Nanobody side chains against a bacterial ATP-binding protein

The surface this nanobody covers on its target, a bacterial ATP-binding protein, is mostly helix and loop, with a little strand. It mixes aromatic, aliphatic and proline residues with polar and charged ones.

Target sequence: MPEIKSTAKIEHLQRLIEFVAGHAEKAGFNVKRINEIELAAEEALVNIFKYAYPGIDGDVVLDCRSENEVGFILEISDNGAPFNILEVPDPDVTAAISDREIGGLGVFFIKKMADEARYRRKGNYNILTLIFRKE

Starting nanobody: QVQLVESGGGLVQAGGSLRLSCAASGFTFRPLELHWYRQAPGKEREWVAAIHVETGETHYADSVKGRFTISRDNAKNTVYLQMNSLKPEDTAVYYCNVIAPGRGGRLKIYWGQGTQVTVSA

In silico complex, binder last:
């Protein structure tokens, strides 16, 4: 039910993450788990801004809710080009540091931090669902 | 080095057809998504069609559904956009766009230089 809509730009990232963290806090998640939720949300948003809207303006909608028996549910929707962020390959950790690009571990961490992650394309929308249990 | 070369654009009357091609080469890793975008004069670039490399699943913008078909030829590393029932509002530069893993597994976005499609009334 609670939602926030924003232009899909890095300059709005902090505000979007604060919205998510605030709702996780209201739902009774501890500091460690909130930090994990924030990391996963940040990496998801950065990848959406980059790949669903490559050099193109667009919007993103975040829905947060907490459901007994399920956990904290974060839904991130965009109307960009089809892109399943969960298909990004795991990083090659054997590569020399000089050959690695700076950053780029985020999708791996999404899969590690979220208890469930799902992608679907519905009509013209990409919908990413992340579920976090209290632990 | 990665190269994307579009071809097949031109001038066509409304109701006509064109087939665009995008020849892709130089990829180290298999692409994930192949897209067509277009940009009309004075407008923002917009997404037109997508094909998922692994599954072959296709998606289309509402403005082109039923008229455009995206496909690929794996043997030639070429993606096509068959454009039927063309309208003057389809006039644009059409761009091939590829999302593929680069070195170290991070995704990269590659653009072609574009091909002009002009649809006369």
């Amino acid at each position: 039910m609670p939602e926030i809509k924003s232009t899909a730009k890095i300059e709005h990232l902090q505000r979007l993450i604060e919205f998510v963290a605030g709702h996780a806090e209201k739902a009774g998640f501890n500091v460690k788990r909130i930090n994990e939720i924030e990391l996963a949300a940040e990496e998801a948003l950065v990848n959406i801004f980059k790949y669903a809207y490559p050099g193109i303006d667009g919007d993103v909608v975040l829905d947060c809710r907490s459901e007994n028996e399920v956990g904290f549910i974060l839904e991130i929707s965009d109307n960009g080009a089809p892109f399943n962020i969960l298909e990004v390959p795991d990083p090659d950790v054997t590569a020399a540091i000089s050959d690695r690009e700076i950053g780029g571990l985020g999708v791996f961490f999404i899969k590690k931090m979220a208890d469930e992650a799902r992608y679907r394309r519905k009509g013209n929308y990409n919908i990413l669902t992340l579920i976090f249990r209290k632990e | 080095q990665v190269q994307l070369v579009e071809s097949g654009g031109g001038l066509v009357q409304a109701g006509g057809s064109l087939r665009l091609s995008c020849a892709a080469s130089g990829f180290t890793f298999r692409p994930l998504e192949l897209h067509w975008y277009r940009q009309a004069p004075g407008k923002e670039r917009e997404w037109v069609a997508a094909i998922h490399v692994e599954t072959g699943e296709t998606h289309y913008a509402d403005s082109v559904k039923g008229r455009f078909t995206i496909s690929r030829d794996n043997a030639k590393n070429t993606v096509y956009l068959q454009m039927n029932s063309l309208k003057p509002e389809d006039t644009a530069v059409y761009y091939c766009n590829v999302i593929a893993p680069g070195r170290g597994g991070r995704l990269k976005i590659y653009w072609g230089q574009g091909t002009q499609v002009t649809v006369s009334a």

Numbering runs sequentially along each chain rather than following an antibody scheme. Each step makes one change to the template, meaning the best design so far. Every structure, gain, loss and tie here is a computational estimate, not a measurement.

Step 1. The binder bearing I109T is predicted to underperform the template by a wide margin. In CDR3, I109 rests against target Y51 and P54, whereas the threonine variant has no reliably modelled placement. A shorter, polar side chain probably covers those rings poorly.

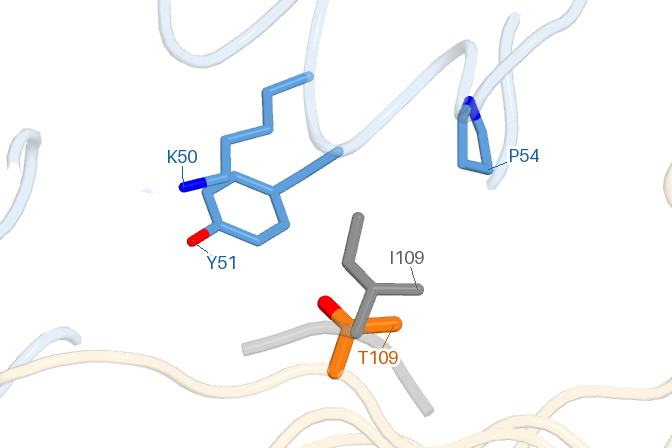
I109T beside target K50, Y51 and P54, with the old side chain gray, the new one orange and target residues blue. Throughout, dashed lines are the polar contacts of just the one model drawn; the text follows the consensus of the predictions, so the two can differ.

Step 2. Upon H59Q, in CDR2, the complex is predicted to form about as readily. Histidine touches target P82 and R121, while glutamine keeps only P82. The R121 contact seems dispensable, but nothing is gained, so H59 stays.

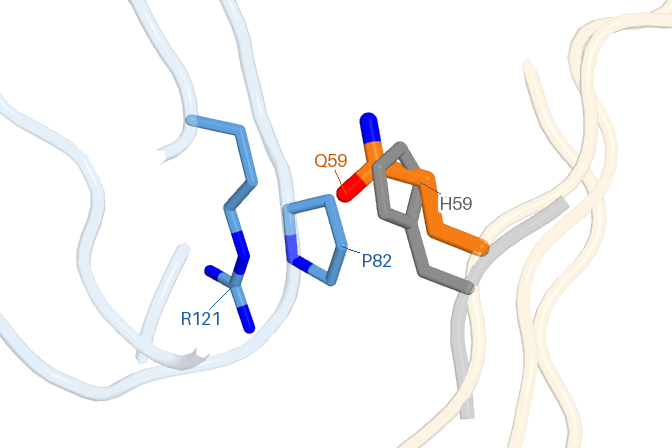
H59Q with target P82 and R121.

Step 3. With I109F, the binder is expected to bind far less tightly. No trustworthy arrangement of the complex emerges. Phenylalanine is hydrophobic like isoleucine, so its rigid bulk may be the problem beside target Y51 and P54.

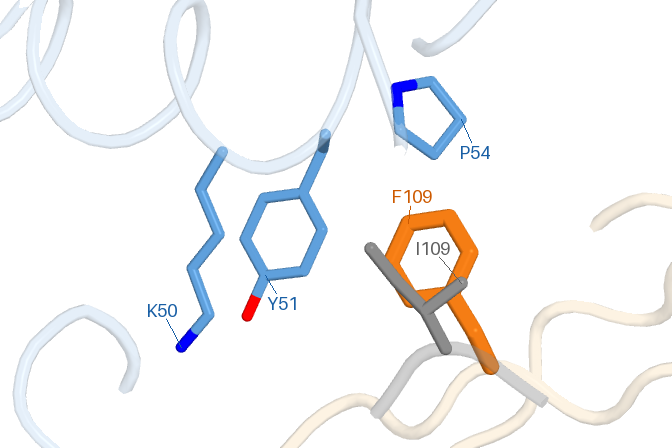
I109F near target K50, Y51 and P54.

Step 4. Modeling suggests that, upon L107K, the binder loses a great deal of affinity. This CDR3 leucine lies against target Y51, F83 and V88, and its backbone hydrogen-bonds to that tyrosine. The lysine variant cannot be placed with confidence, plausibly because burying a charge among these side chains is costly.

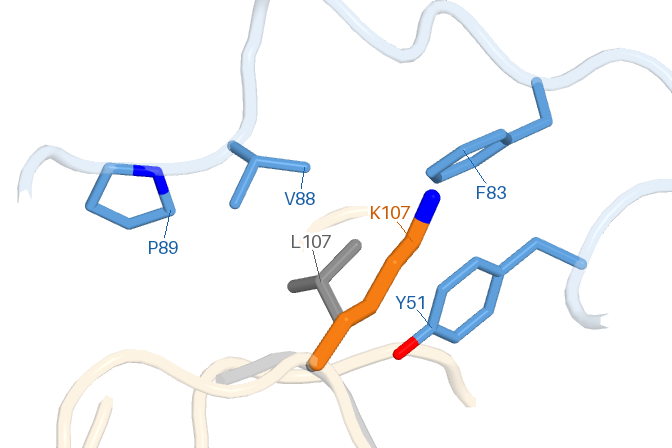
L107K laid onto the template's pose, with target Y51, F83, V88 and P89.

Step 5. For E33M, in CDR1, the predicted call is essentially no effect on binding. Glutamate sits near the like charge of target E87. Methionine removes that pairing but only grazes target P82 and F83, so any repulsion relieved appears to matter little. E33 stays.

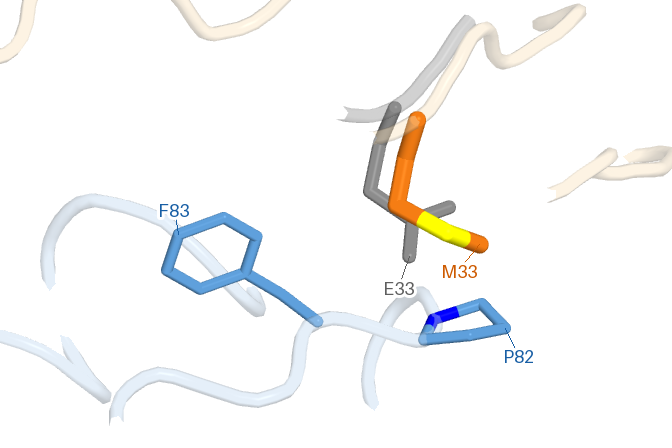
E33M with target P82 and F83.

Step 6. Relative to the template, L107F is predicted to bind better. Phenylalanine keeps the backbone hydrogen bond and the packing against target Y51, F83 and V88, and also reaches target I85 and E87. The larger ring probably fills this mostly nonpolar site more fully. L107F joins the template.

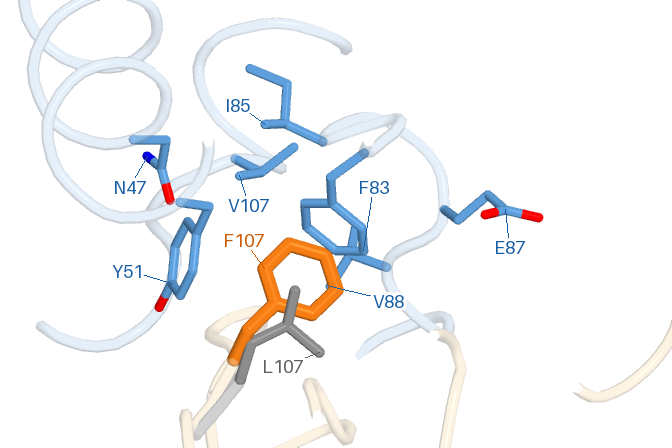
L107F among target Y51, F83, I85, E87 and V88.

Step 7. The binder bearing P101N, in CDR3, falls far short of the template in predicted binding. Both residues meet target P89, so the contacts don't explain the drop. One possibility is that proline's restricted backbone holds the loop in a useful shape.

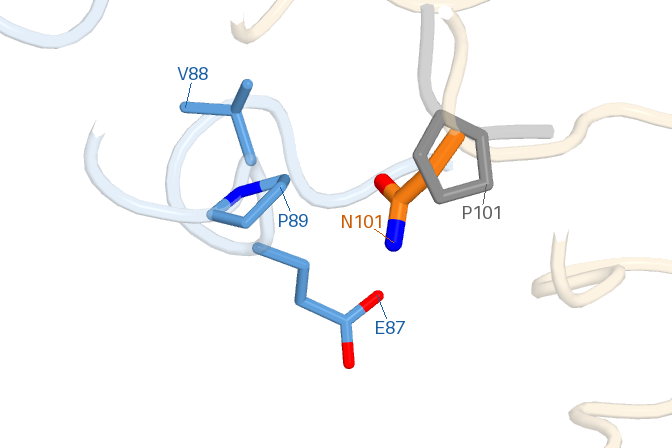
P101N beside target E87, V88 and P89.

Step 8. Upon L32P, in CDR1, the complex is expected to form less readily. Leucine leans on target F83, while proline merely brushes target E87. Binder E33 also loses target F83, although binder F107 picks up target V107. The lost CDR1 packing seems to outweigh that gain.

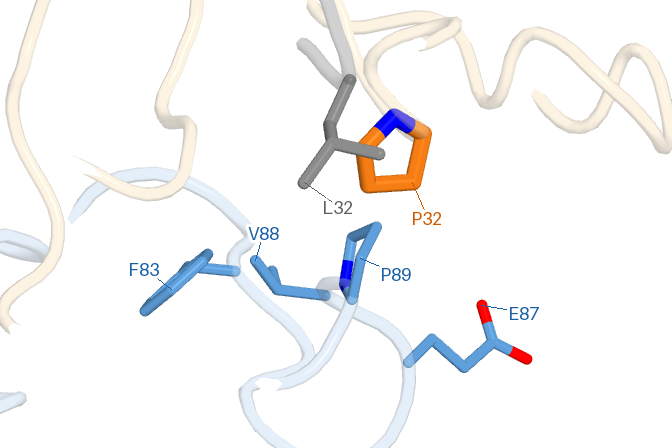
L32P with target F83, E87, V88 and P89.

Step 9. With A50P, the binder is expected to bind much less tightly. The small CDR2 alanine sits against target P82, and the variant yields no dependable model of the complex. Proline removes a backbone hydrogen-bond donor and may distort this part of the nanobody.

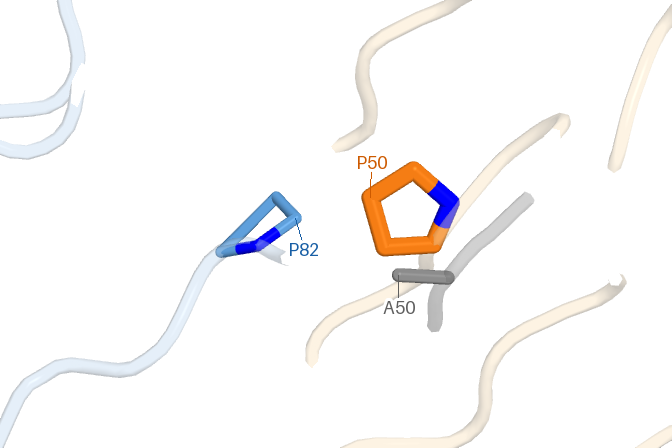
A50P next to target P82.

Step 10. Modeling suggests that F107Y costs the binder a large share of its affinity. Tyrosine keeps the backbone bond to target Y51 and much of the packing, but trades target I85 and E87 for P89. Its added hydroxyl may be hard to accommodate at the ring's tip.

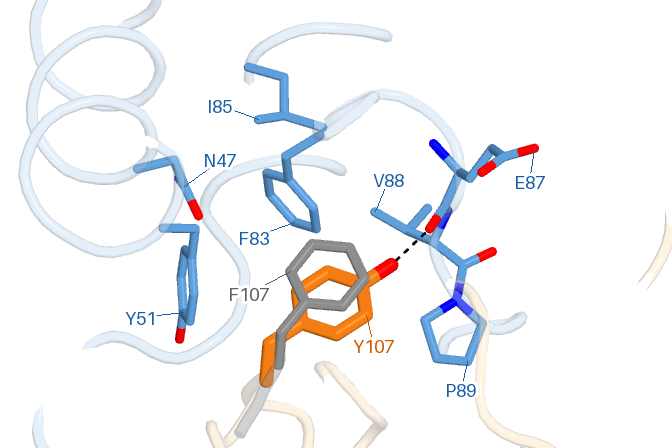
F107Y among target Y51, F83, I85, E87, V88 and P89.

Step 11. For L32Y, the predicted call is reduced binding. Tyrosine lies against target E87 and P89, giving up leucine's contact with target F83. Proline gives up the same contact, which suggests that it matters in this template. L32 stays.

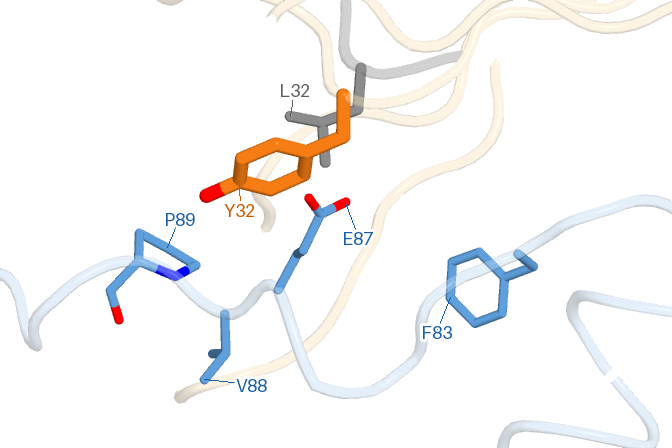
L32Y near target F83, E87, V88 and P89.

Step 12. Relative to the template, F107N is predicted to bind about the same. Asparagine retains the packing and backbone bond with target Y51, sheds the ring's other packing, and hydrogen-bonds to the backbone of target E87. Elsewhere, binder I109 gains target K50, and binder H52 stops packing against target E87. The new bond may offset the lost nonpolar contact. F107 stays.

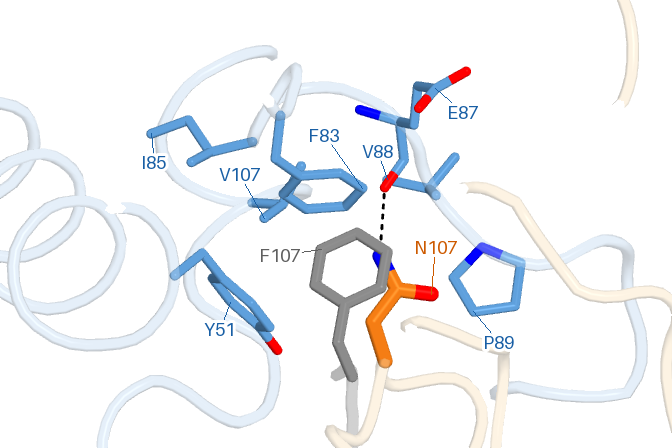
F107N with target Y51, F83, I85, E87 and V88.

Step 13. The binder bearing G105Y, in CDR3, is predicted to underperform the template. Glycine only skims target V88, G104, G106, V107 and F108, while tyrosine presses against target V88, P91, L105 and F108. Firmer contact doesn't help, perhaps because the loop needs glycine's small size or backbone freedom.

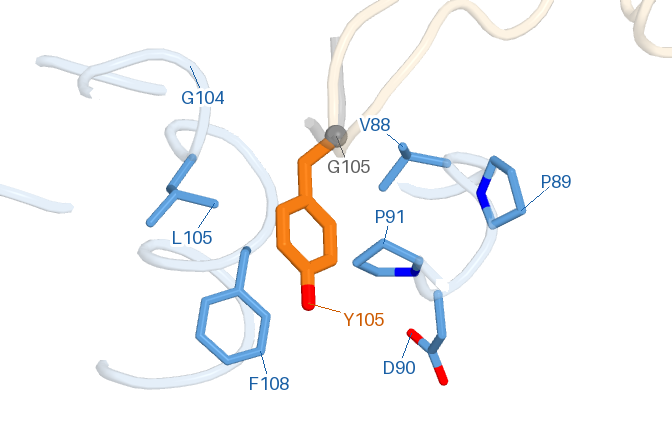
G105Y beside target V88, P91, G104, L105 and F108.

Step 14. Upon I109M, the complex is predicted to form far more readily. In the current template, isoleucine touches only target Y51, whereas methionine spans target Y51 and P54. Binder G105 also gains a backbone-to-backbone hydrogen bond with target V107, which binder F107 now contacts too. A flexible, unbranched chain may let CDR3 settle in a way that isoleucine, threonine and phenylalanine do not. I109M is carried forward.

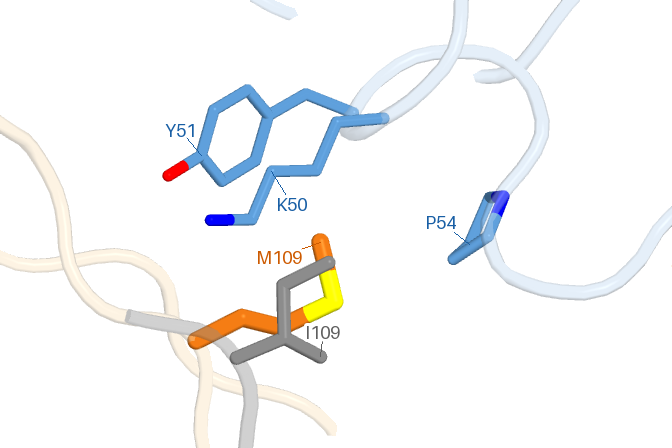
I109M with target K50, Y51 and P54.

Step 15. With P101Y, the binder is expected to bind less tightly. Tyrosine keeps target P89 and adds target V88, so lost contact is not the explanation. Together with the asparagine result, this points toward a role for proline in shaping the loop.

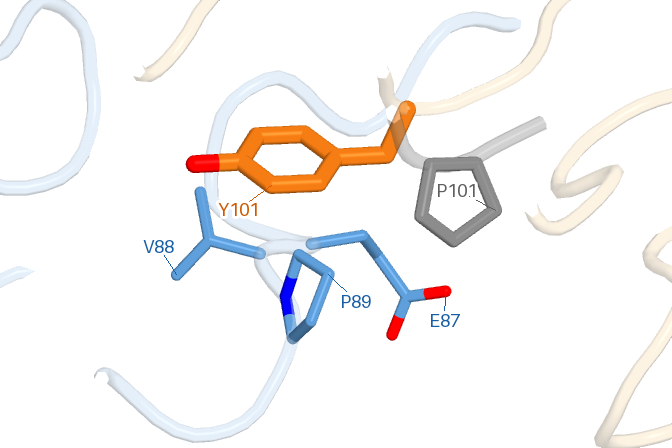
P101Y near target E87, V88 and P89.

Step 16. Modeling suggests that, upon F107Y in the template that now carries M109, the binder loses affinity. Tyrosine hydrogen-bonds to the backbone of target N84, I85, E87 and V88, but no longer packs against target I85, E87 and V107. Those bonds apparently fail to repay the lost packing and the cost of stripping water from the hydroxyl.

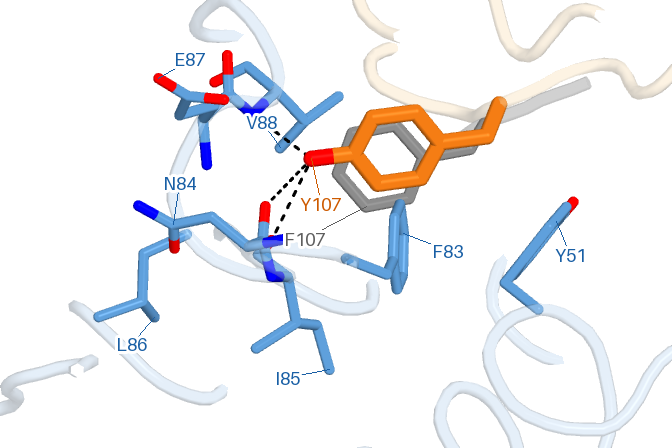
F107Y among target Y51, F83, N84, I85, E87 and V88.

Step 17. For H52F, in CDR2, the predicted call is enhanced binding. Histidine touches and hydrogen-bonds to target E87, while phenylalanine gives up that bond and lies across target P82, N84, E87 and Y119. Binder E33 gains packing with target E87 and a bond to the backbone of target N84. Meanwhile, binder H35 loses target A81, and binder F107 loses target E87. Broader coverage by the nonpolar ring probably outweighs these losses, and H52F joins the template.

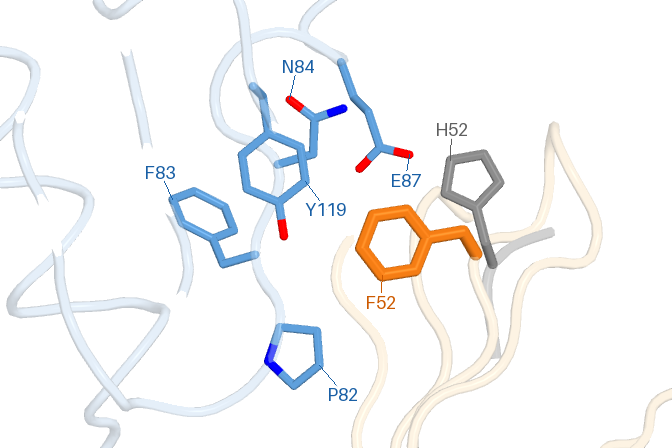
H52F with target P82, F83, N84, E87 and Y119.

Step 18. Relative to the template, E33F is predicted to bind about the same. Phenylalanine contacts target F83, N84 and E87, but lacks glutamate's bond to the target N84 backbone. Binder L32 loses target E87, binder I99 loses target F83, and binder E54 now brings its own negative charge near target E87. Gains and losses seem to cancel, so E33 stays.

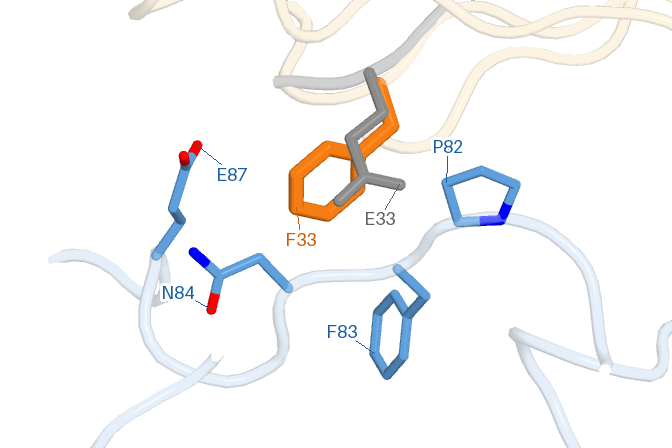
E33F beside target P82, F83, N84 and E87.

The best design overall carries H52F, L107F and I109M. Its interface is modelled with confidence, and it is predicted to bind far better than the starting nanobody.

Final sequence: QVQLVESGGGLVQAGGSLRLSCAASGFTFRPLELHWYRQAPGKEREWVAAIFVETGETHYADSVKGRFTISRDNAKNTVYLQMNSLKPEDTAVYYCNVIAPGRGGRFKMYWGQGTQVTVSA

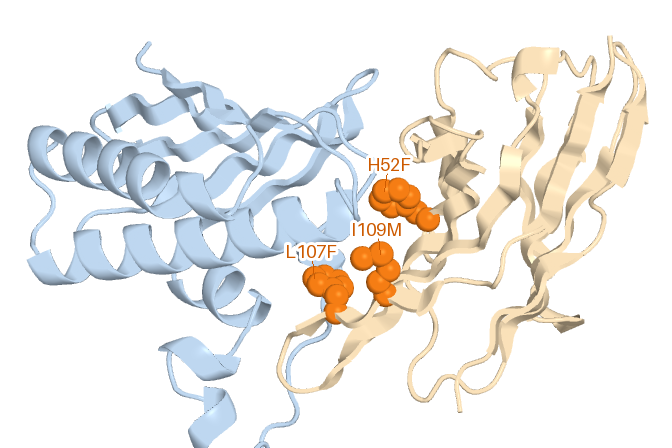
The whole final complex, with the target pale blue, the binder pale orange and the side chains that differ from the start as orange spheres.

What the predictions favor for this target is well-fitted, mostly nonpolar coverage of its Y51, P54 and the stretch from P82 to P89. On the binder, that means flexible methionine at 109 and phenylalanine at 52 and 107. Asparagine does about as well at 107 where tested, so a small polar side chain that bonds to the target backbone is an alternative. Binder Y37, W47 and W111 also cover the target's prolines, though their contribution is untested.

The predictions also favor keeping binder L32, A50, P101 and G105, while positions 33 and 59 tolerate the replacements tried. They argue against lysine or tyrosine at 107, threonine or phenylalanine at 109, proline at 32 or 50, and asparagine at 101. Tyrosine is likewise disfavored at 32, 101 and 105, where it finds new contacts yet lowers predicted affinity.